The target is a YhcH/YjgK/YiaL family protein from Pseudomonadota.

Target sequence: MLLSHIALLDREADHIPAALLRGLRFLAETDIESLPAGRFDIDGDRLFALVQDYDTEPKDKKRAESHARYIDIQYVARGLEVIGYAPLHHGGAVEEDRLAERDVQFFASVADETDLLLGPGSYAVFHPTDIHRPGCCDDRSRKVRKVVVKVLA

Starting minibinder sequence: RRKMTENEIYDLLELIGMDSSDKVEKFKKLSEEKQEEIYSAAKSDDIEDRFNFVQLLKDALSQ

Here is the predicted structure of the unmutated complex.
């Protein structure tokens, strides 16, 4: 897991794997606010962005998840979002397994979860060994524009 | 016209935070023509159609 800000990208670029860097460059160079919600291909299914608009919800209404085929770059363009994080070995039983059809599995419980706070320009990278609980609110529901860049692992 | 799979419906609705089970069931009850209209707009190469997708979906799921 990596938590950073897009404004630091040029200073951090030499320490970021090339496939992730292509995704982060898309975020840095695209006027995200001018786009509709939707899927945007950068390199077909190997690298694409999902522009999402939603309201954050209390953490107890959100599920912790992981992916097996893709690395997530989760970027907040507008608003404020809390994303829960834990390493995979803190995950309890898988309560729902949709890896084959949707590349996602959901955990019934997660031990020692850390809350990550993402504001405009913040991003987090979640590898297949990183559990994340997206879409959580801080003190109240907020409108968020999120971009999820999917990087084929 | 091929029917959209449940997974395709979830993917569309997730983009605008409307992927609850009740919203998915509501989308499934739309006419095949309306479903095709929304899906085609979401997949279009034309940015205007992409904006229309979002509005079409919101309108179709409101009561």
């Amino acid at each position: 897991m990596l938590l950073s800000h897009i404004a630091l990208l040029d200073r951090e670029a030499d320490h970021i794997p090339a496939a992730l860097l292509r995704g982060l460059r898309f975020l840095a160079e695209t006027d995200i606010e001018s786009l509709p919600a939707g899927r945007f291909d950068i390199d077909g299914d190997r690298l694409f962005a999902l522009v999402q608009d939603y309201d954050t919800e209390p953490k107890d209404k959100k599920r912790a998840e992981s992916h097996a085929r893709y690395i997530d770059i989760q970027y907040v363009a507008r608003g404020l979002e809390v994303i829960g994080y834990a390493p995979l070995h803190h995950g309890g039983a898988v309560e729902e397994d949709r890896l084959a059809e949707r590349d996602v599995q959901f955990f019934a419980s997660v031990a020692d979860e850390t809350d990550l706070l993402l504001g405009p320009g913040s991003y987090a990278v979640f590898h297949p060994t990183d559990i994340h609980r997206p879409g959580c609110c801080d003190d109240r529901s907020r409108k968020v524009r999120k971009v999820v860049v999917k990087v084929l692992a | 016209r091929r029917k959209m799979t449940e997974n395709e419906i979830y993917d569309l609705l997730e983009l605008i935070g409307m992927d609850s089970s009740d919203k998915v069931e509501k989308f499934k009850k739309l006419s095949e023509e309306k479903q095709e209209e929304i899906y085609s707009a979401a997949k279009s190469d034309d940015i205007e159609d992409r904006f229309n997708f979002v509005q079409l979906l919101k309108d179709a799921l409101s009561q």

All structures and binding outcomes described here are predicted by computer, and none has been measured in a laboratory.

What happens when the binder takes the mutations N7Y/L15S?

It comes out behind the starting design in the prediction. Its Tyr7 touches target Glu101 as well as the Arg102 that Asn7 rested on. Ser15 stays against target Gly38 but lacks Leu15's backbone hydrogen bond with target Asp53, and binder Asp11 and Glu14 lose their salt bridges to Arg102. These losses probably outweigh new contacts with target Gln52 and Ala37, and the starting sequence remains the working design.

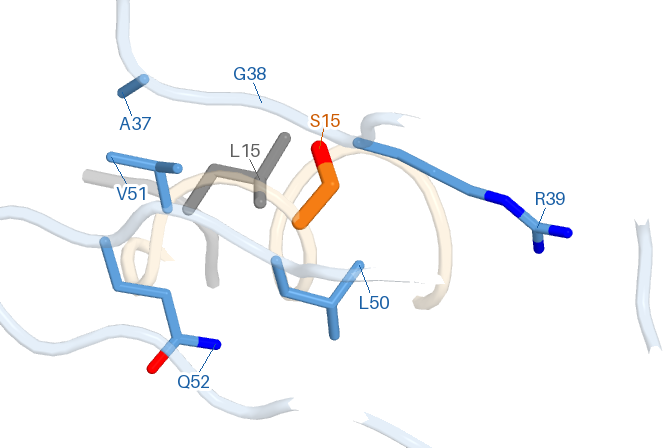
L15S is shown with the old side chain in gray, the new one in orange and target residues, including Gly38, Leu50 and Gln52, in blue. Here and below, any dashes link polar atoms that lie close in one sampled model; the description keeps to bonds found in a majority of the models.

How does E14L/L15T/I16K in the binder's first helix fare?

The variant is a far poorer predicted binder and cannot be placed reliably on the target. It gives up the charge that pairs binder Glu14 with target Arg102, along with the leucine lying against target Gly38, while binder Ile16 had only glancing contacts to lose. Any of the three mutations could contribute.

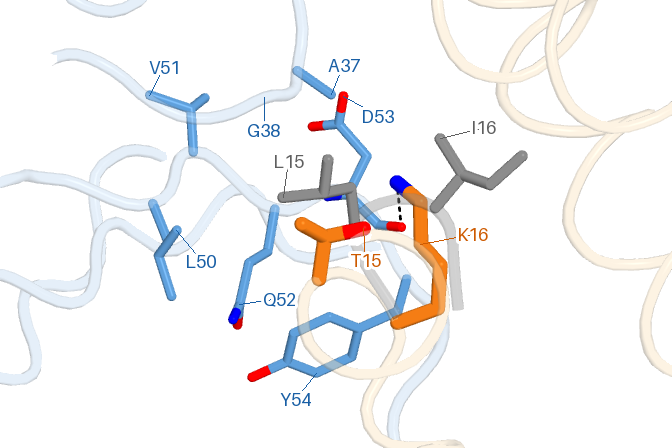
L15T/I16K appears with target Ala37, Gly38 and Leu50 through Tyr54.

What does R50I/F51V do in the fourth helix?

The modelled interface deteriorates sharply, leaving no trustworthy bound arrangement. In the working design, Arg50 and Phe51 both rest on target Pro36, with Phe51 also covering target Leu35 and Arg50 hydrogen-bonding to the backbone of target Arg39. Shorter, branched side chains may be unable to reach this loop.

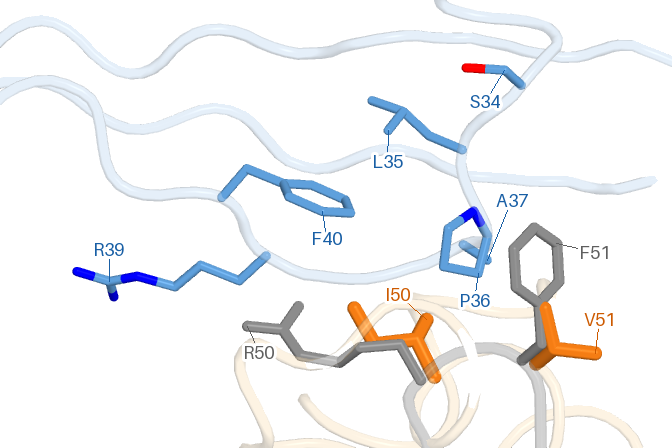
R50I/F51V is laid onto the earlier design's pose, beside target Leu35, Pro36 and Arg39.

And if the pair is F51V/V54Y?

This also comes out far behind in the prediction, with its placement uncertain. Binder Phe51 again loses its ring, and a bulky tyrosine replaces the Val54 that sat against target Ala37. The shared F51V suggests that the ring matters, though neither round isolates it.

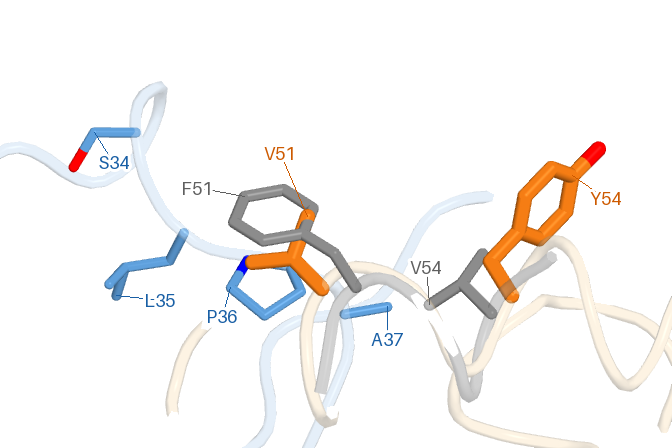
F51V/V54Y is superimposed on the earlier design's pose, next to target Ser34 through Ala37.

What is the effect of R1M/K23N?

The result is a much poorer predicted binder, again without a dependable position on the target. Neither Arg1, at the binder's tip, nor Lys23, in its second helix, keeps a stable contact with the target, so the contacts do not explain this.

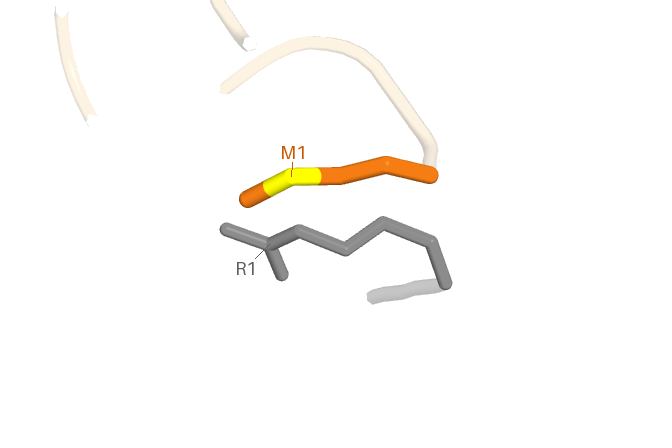
R1M is shown with no target residue near enough to draw.

Where does S20T/A42L leave the design?

It comes out ahead in the prediction and becomes the working design. Binder position 20, in a loop, has no lasting contact before or after, while Leu42 in the third helix brushes target Ala37 and Gly38 as alanine did not. Elsewhere, binder Tyr10 settles against target Arg98, and binder Lys58 approaches the similarly charged target Lys143. The binder loses its Arg50 hydrogen bond and Val54 packing. A small shift in fit may underlie the gain, which cannot be assigned to either mutation.

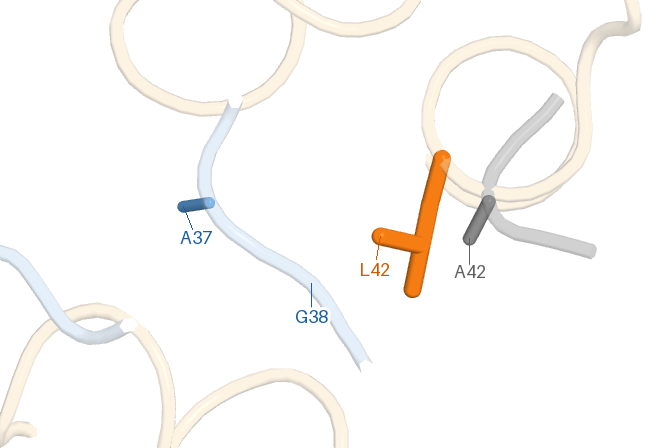
A42L is shown beside target Ala37 and Gly38.

What follows from adding M4I/M18Q/K58R?

The modelled interface improves, and all three mutations are carried forward. Binder loop positions 4 and 18 hold no steady contact either way. In the fourth helix, Arg58 remains near target Lys143 but adds a hydrogen bond to the backbone of target Asp53. Arginine's long reach and hydrogen-bond donors suit such a contact, making it a plausible, unproven source of the gain.

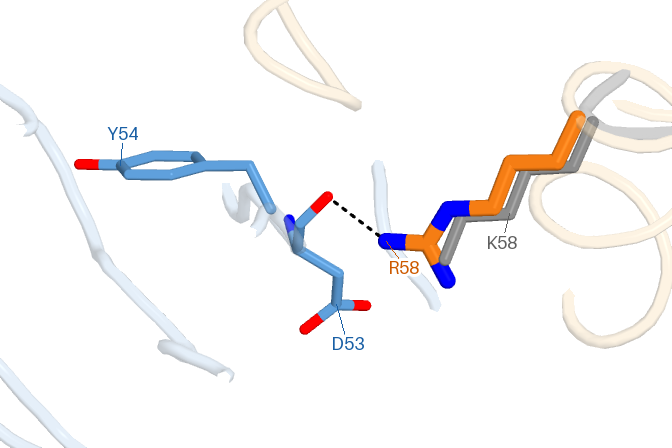
K58R appears with target Asp53 and Tyr54.

How does I16V/I47F compare with this working design?

It falls far behind in the prediction. Binder Val16 grazes target Asp53 and Tyr54 just as Ile16 did, and Phe47 takes over Ile47's place against target Pro36. The ring may fit less comfortably, but the unchanged contacts offer no clear explanation.

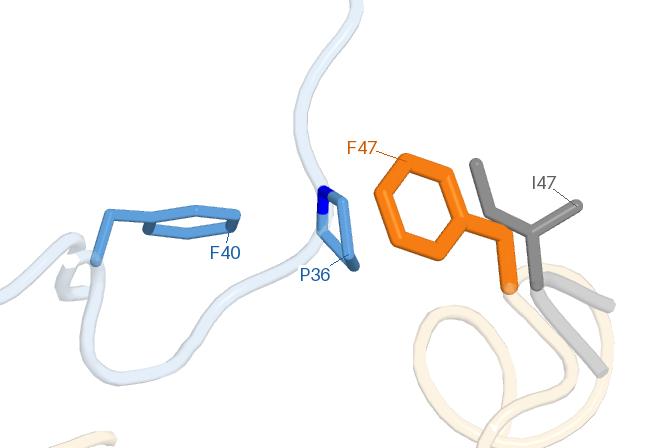
I47F is shown near target Pro36 and Phe40.

What comes of L15I/F51K/R58I?

This round yields a far poorer predicted binder. Its Ile15 keeps the leucine's contacts and adds target Ala37, and its Glu14 gains a backbone hydrogen bond to target Gln52. However, binder Lys51 only skims target Pro36 and leaves Leu35, while Ile58 loses the arginine's bond to target Asp53. A charged lysine is probably a poor substitute for a ring on this nonpolar patch, although the loss at position 58 may count too.

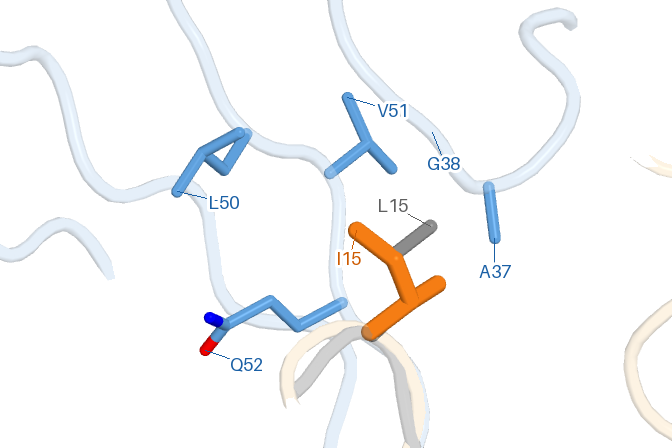
L15I is drawn among target Ala37, Gly38 and Leu50 through Gln52.

How does the interface respond to Y10H/I47L?

It deteriorates greatly in the model. In the binder's first helix, His10 retains Tyr10's hydrogen bond to target Arg98 and its contact with Arg102, but the smaller ring no longer lies against Arg98. Binder Leu47 loses Ile47's hold on target Pro36. Both mutations thin the packing, the likely cost, even though binder Arg58 moves clear of target Lys143.

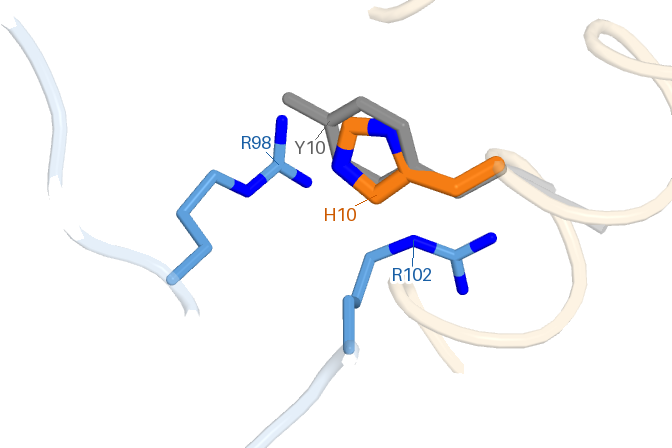
Y10H appears with target Arg98 and Arg102.

What about L12M/E36Q?

This is a better predicted binder, so both mutations join the working design. Neither position, in the binder's first and third helices respectively, touches the target consistently before or after. Binder Arg58 is no longer close to target Lys143, which may ease repulsion. The previous round removed that same proximity, however, so it is at most a partial explanation.

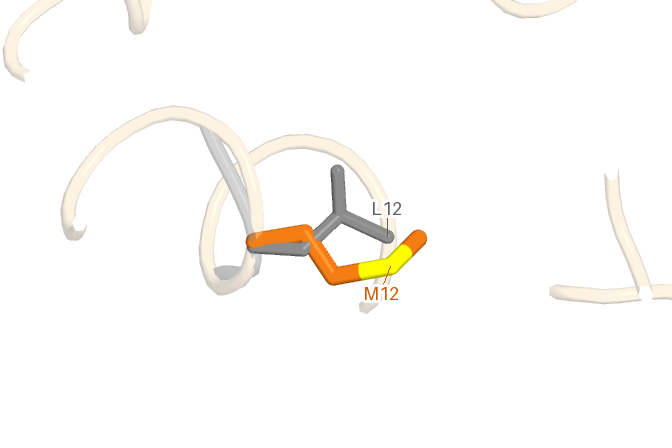
L12M is shown without target residues, as none lies close enough.

What does E14D/I16E/L42F bring?

The variant comes out far behind in the prediction, with no reliable binding position. Aspartate keeps binder Glu14's charge but shortens its reach toward target Arg102. Binder Glu16 puts an acid where isoleucine grazed target Asp53, and Phe42 adds bulk where leucine brushed target Ala37 and Gly38. Repulsion or crowding is conceivable, but neither can be confirmed.

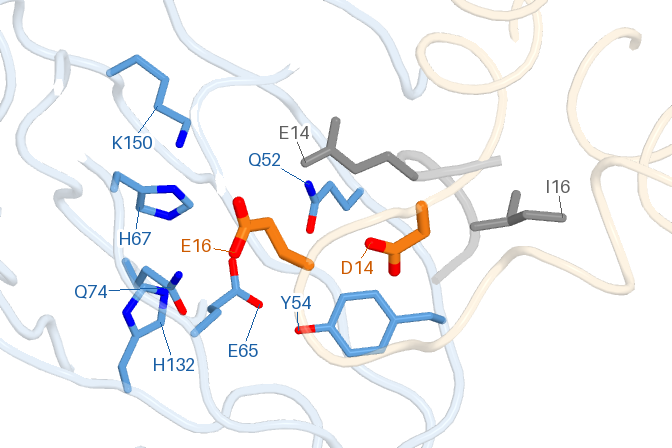
E14D/I16E is laid onto the earlier design's pose, with target residues including Gln52, Tyr54 and Lys150.

How does E14Q/F51Y turn out?

It is about level in the prediction, and the working design stays as it is. Binder Gln14 gives up the salt bridge to target Arg102 for light contacts. Binder Tyr51 keeps a ring on target Pro36 and trades packing on Leu35 for a hydrogen bond to the backbone of target Ser34, while binder Asn7 gains one to the backbone of target Glu101. Each mutation may be tolerated, or their effects may cancel.

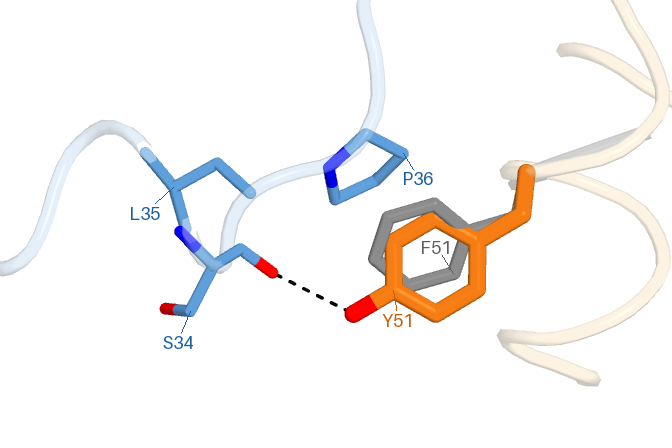
F51Y is shown alongside target Ser34, Leu35 and Pro36.

What happens with E14L/R50S?

The modelled interface deteriorates substantially. Binder Leu14 cannot form glutamate's salt bridge and only skims target Leu50, Gln52 and Arg102. Binder Ser50 still meets target Pro36, as arginine did, and binder Arg58 is back near target Lys143. Losing a polar partner for Arg102 without compensation may be the problem, though R50S could share the responsibility.

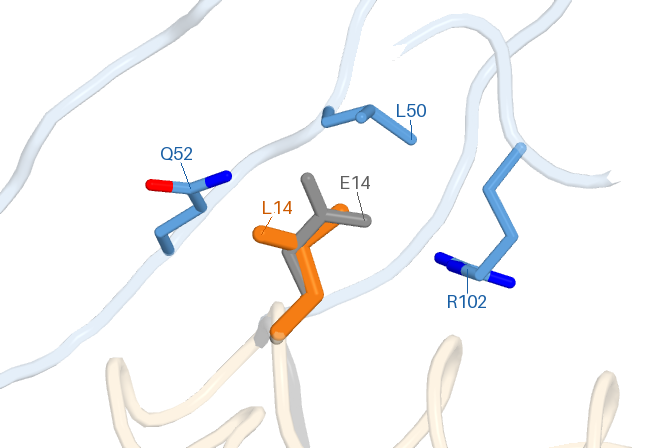
E14L appears with target Leu50, Gln52 and Arg102.

Where does E6S/L15M land?

It lands far behind in the prediction. Binder Ser6 loses Glu6's faint contact with target Arg98, while Met15 preserves the leucine's contacts and reaches target Leu50 as well. Weaker charge attraction or methionine's flexibility might matter, but the contacts hardly account for so large a drop.

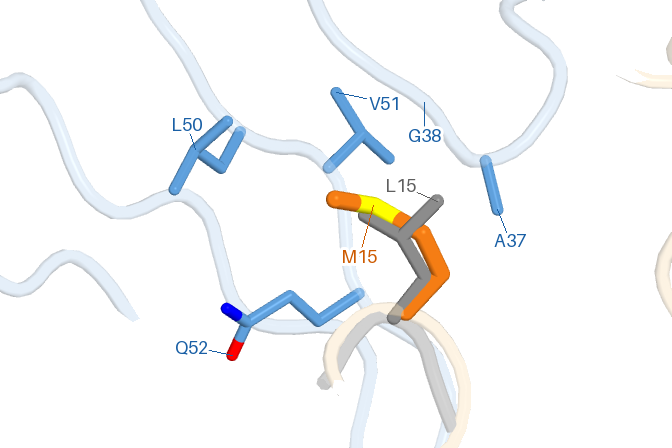
L15M is drawn with target residues including Gly38 and Leu50.

What is the result of L15I/I16A?

The variant is a poorer predicted binder. Its Ile15 keeps the backbone bond with target Asp53 and extends its packing from Gly38 to Ala37 and Leu50. Its Ala16 grazes the same target residues as Ile16, and its Arg58 again nears target Lys143. Side-chain shape may matter more here than touching additional residues.

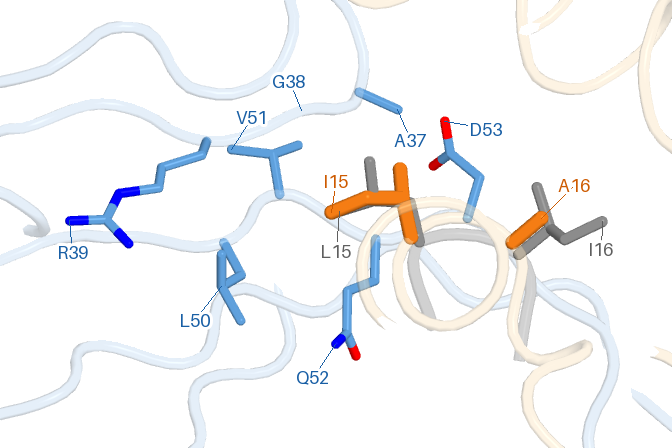
L15I/I16A is shown with target Ala37 through Arg39 and Leu50 through Asp53.

Which design is best overall?

The working design carrying M4I/L12M/M18Q/S20T/E36Q/A42L/K58R leads, and it is a far better predicted binder than the start, with a confidently modelled interface.

Final sequence: RRKITENEIYDMLELIGQDTSDKVEKFKKLSEEKQQEIYSALKSDDIEDRFNFVQLLRDALSQ

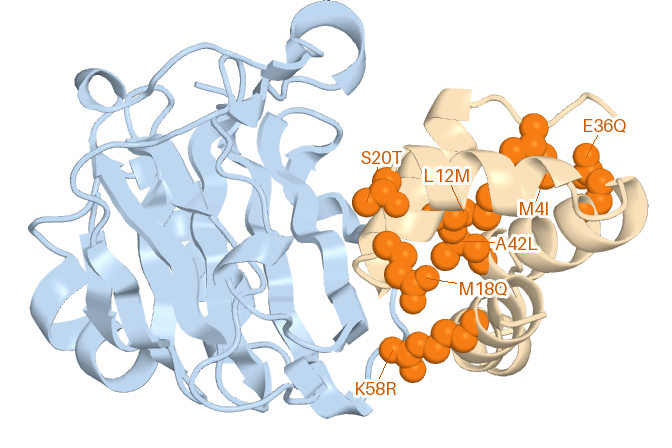
The whole final complex shows the target in pale blue, the binder in pale orange and the side chains that differ from the start as orange spheres.

What does this target want from a binder?

On the binder's first helix, the predictions favor polar and acidic partners for target Arg102: a hydrogen-bonding Asn7 and salt-bridging Asp11 and Glu14. They also favor a large polar ring, binder Tyr10, against target Arg98 and Arg102. Binder Leu15 lies on target Gly38 and bonds backbone to backbone with target Asp53. Every variant replacing it falls behind, though always alongside other mutations.

On the fourth helix, the predictions favor Ile47, the long side chain of Arg50 and an aromatic ring at position 51 around target Pro36, with binder Arg58 reaching the backbone of target Asp53, preferably clear of target Lys143. They argue against valine or lysine at binder position 51, leucine at 14, and assuming that similar hydrophobic residues are interchangeable at 15, 16 or 47. The predicted gains come from keeping the central contact residues while changing positions at the edge of the interface or away from it, although even mutations with no target contact can be costly.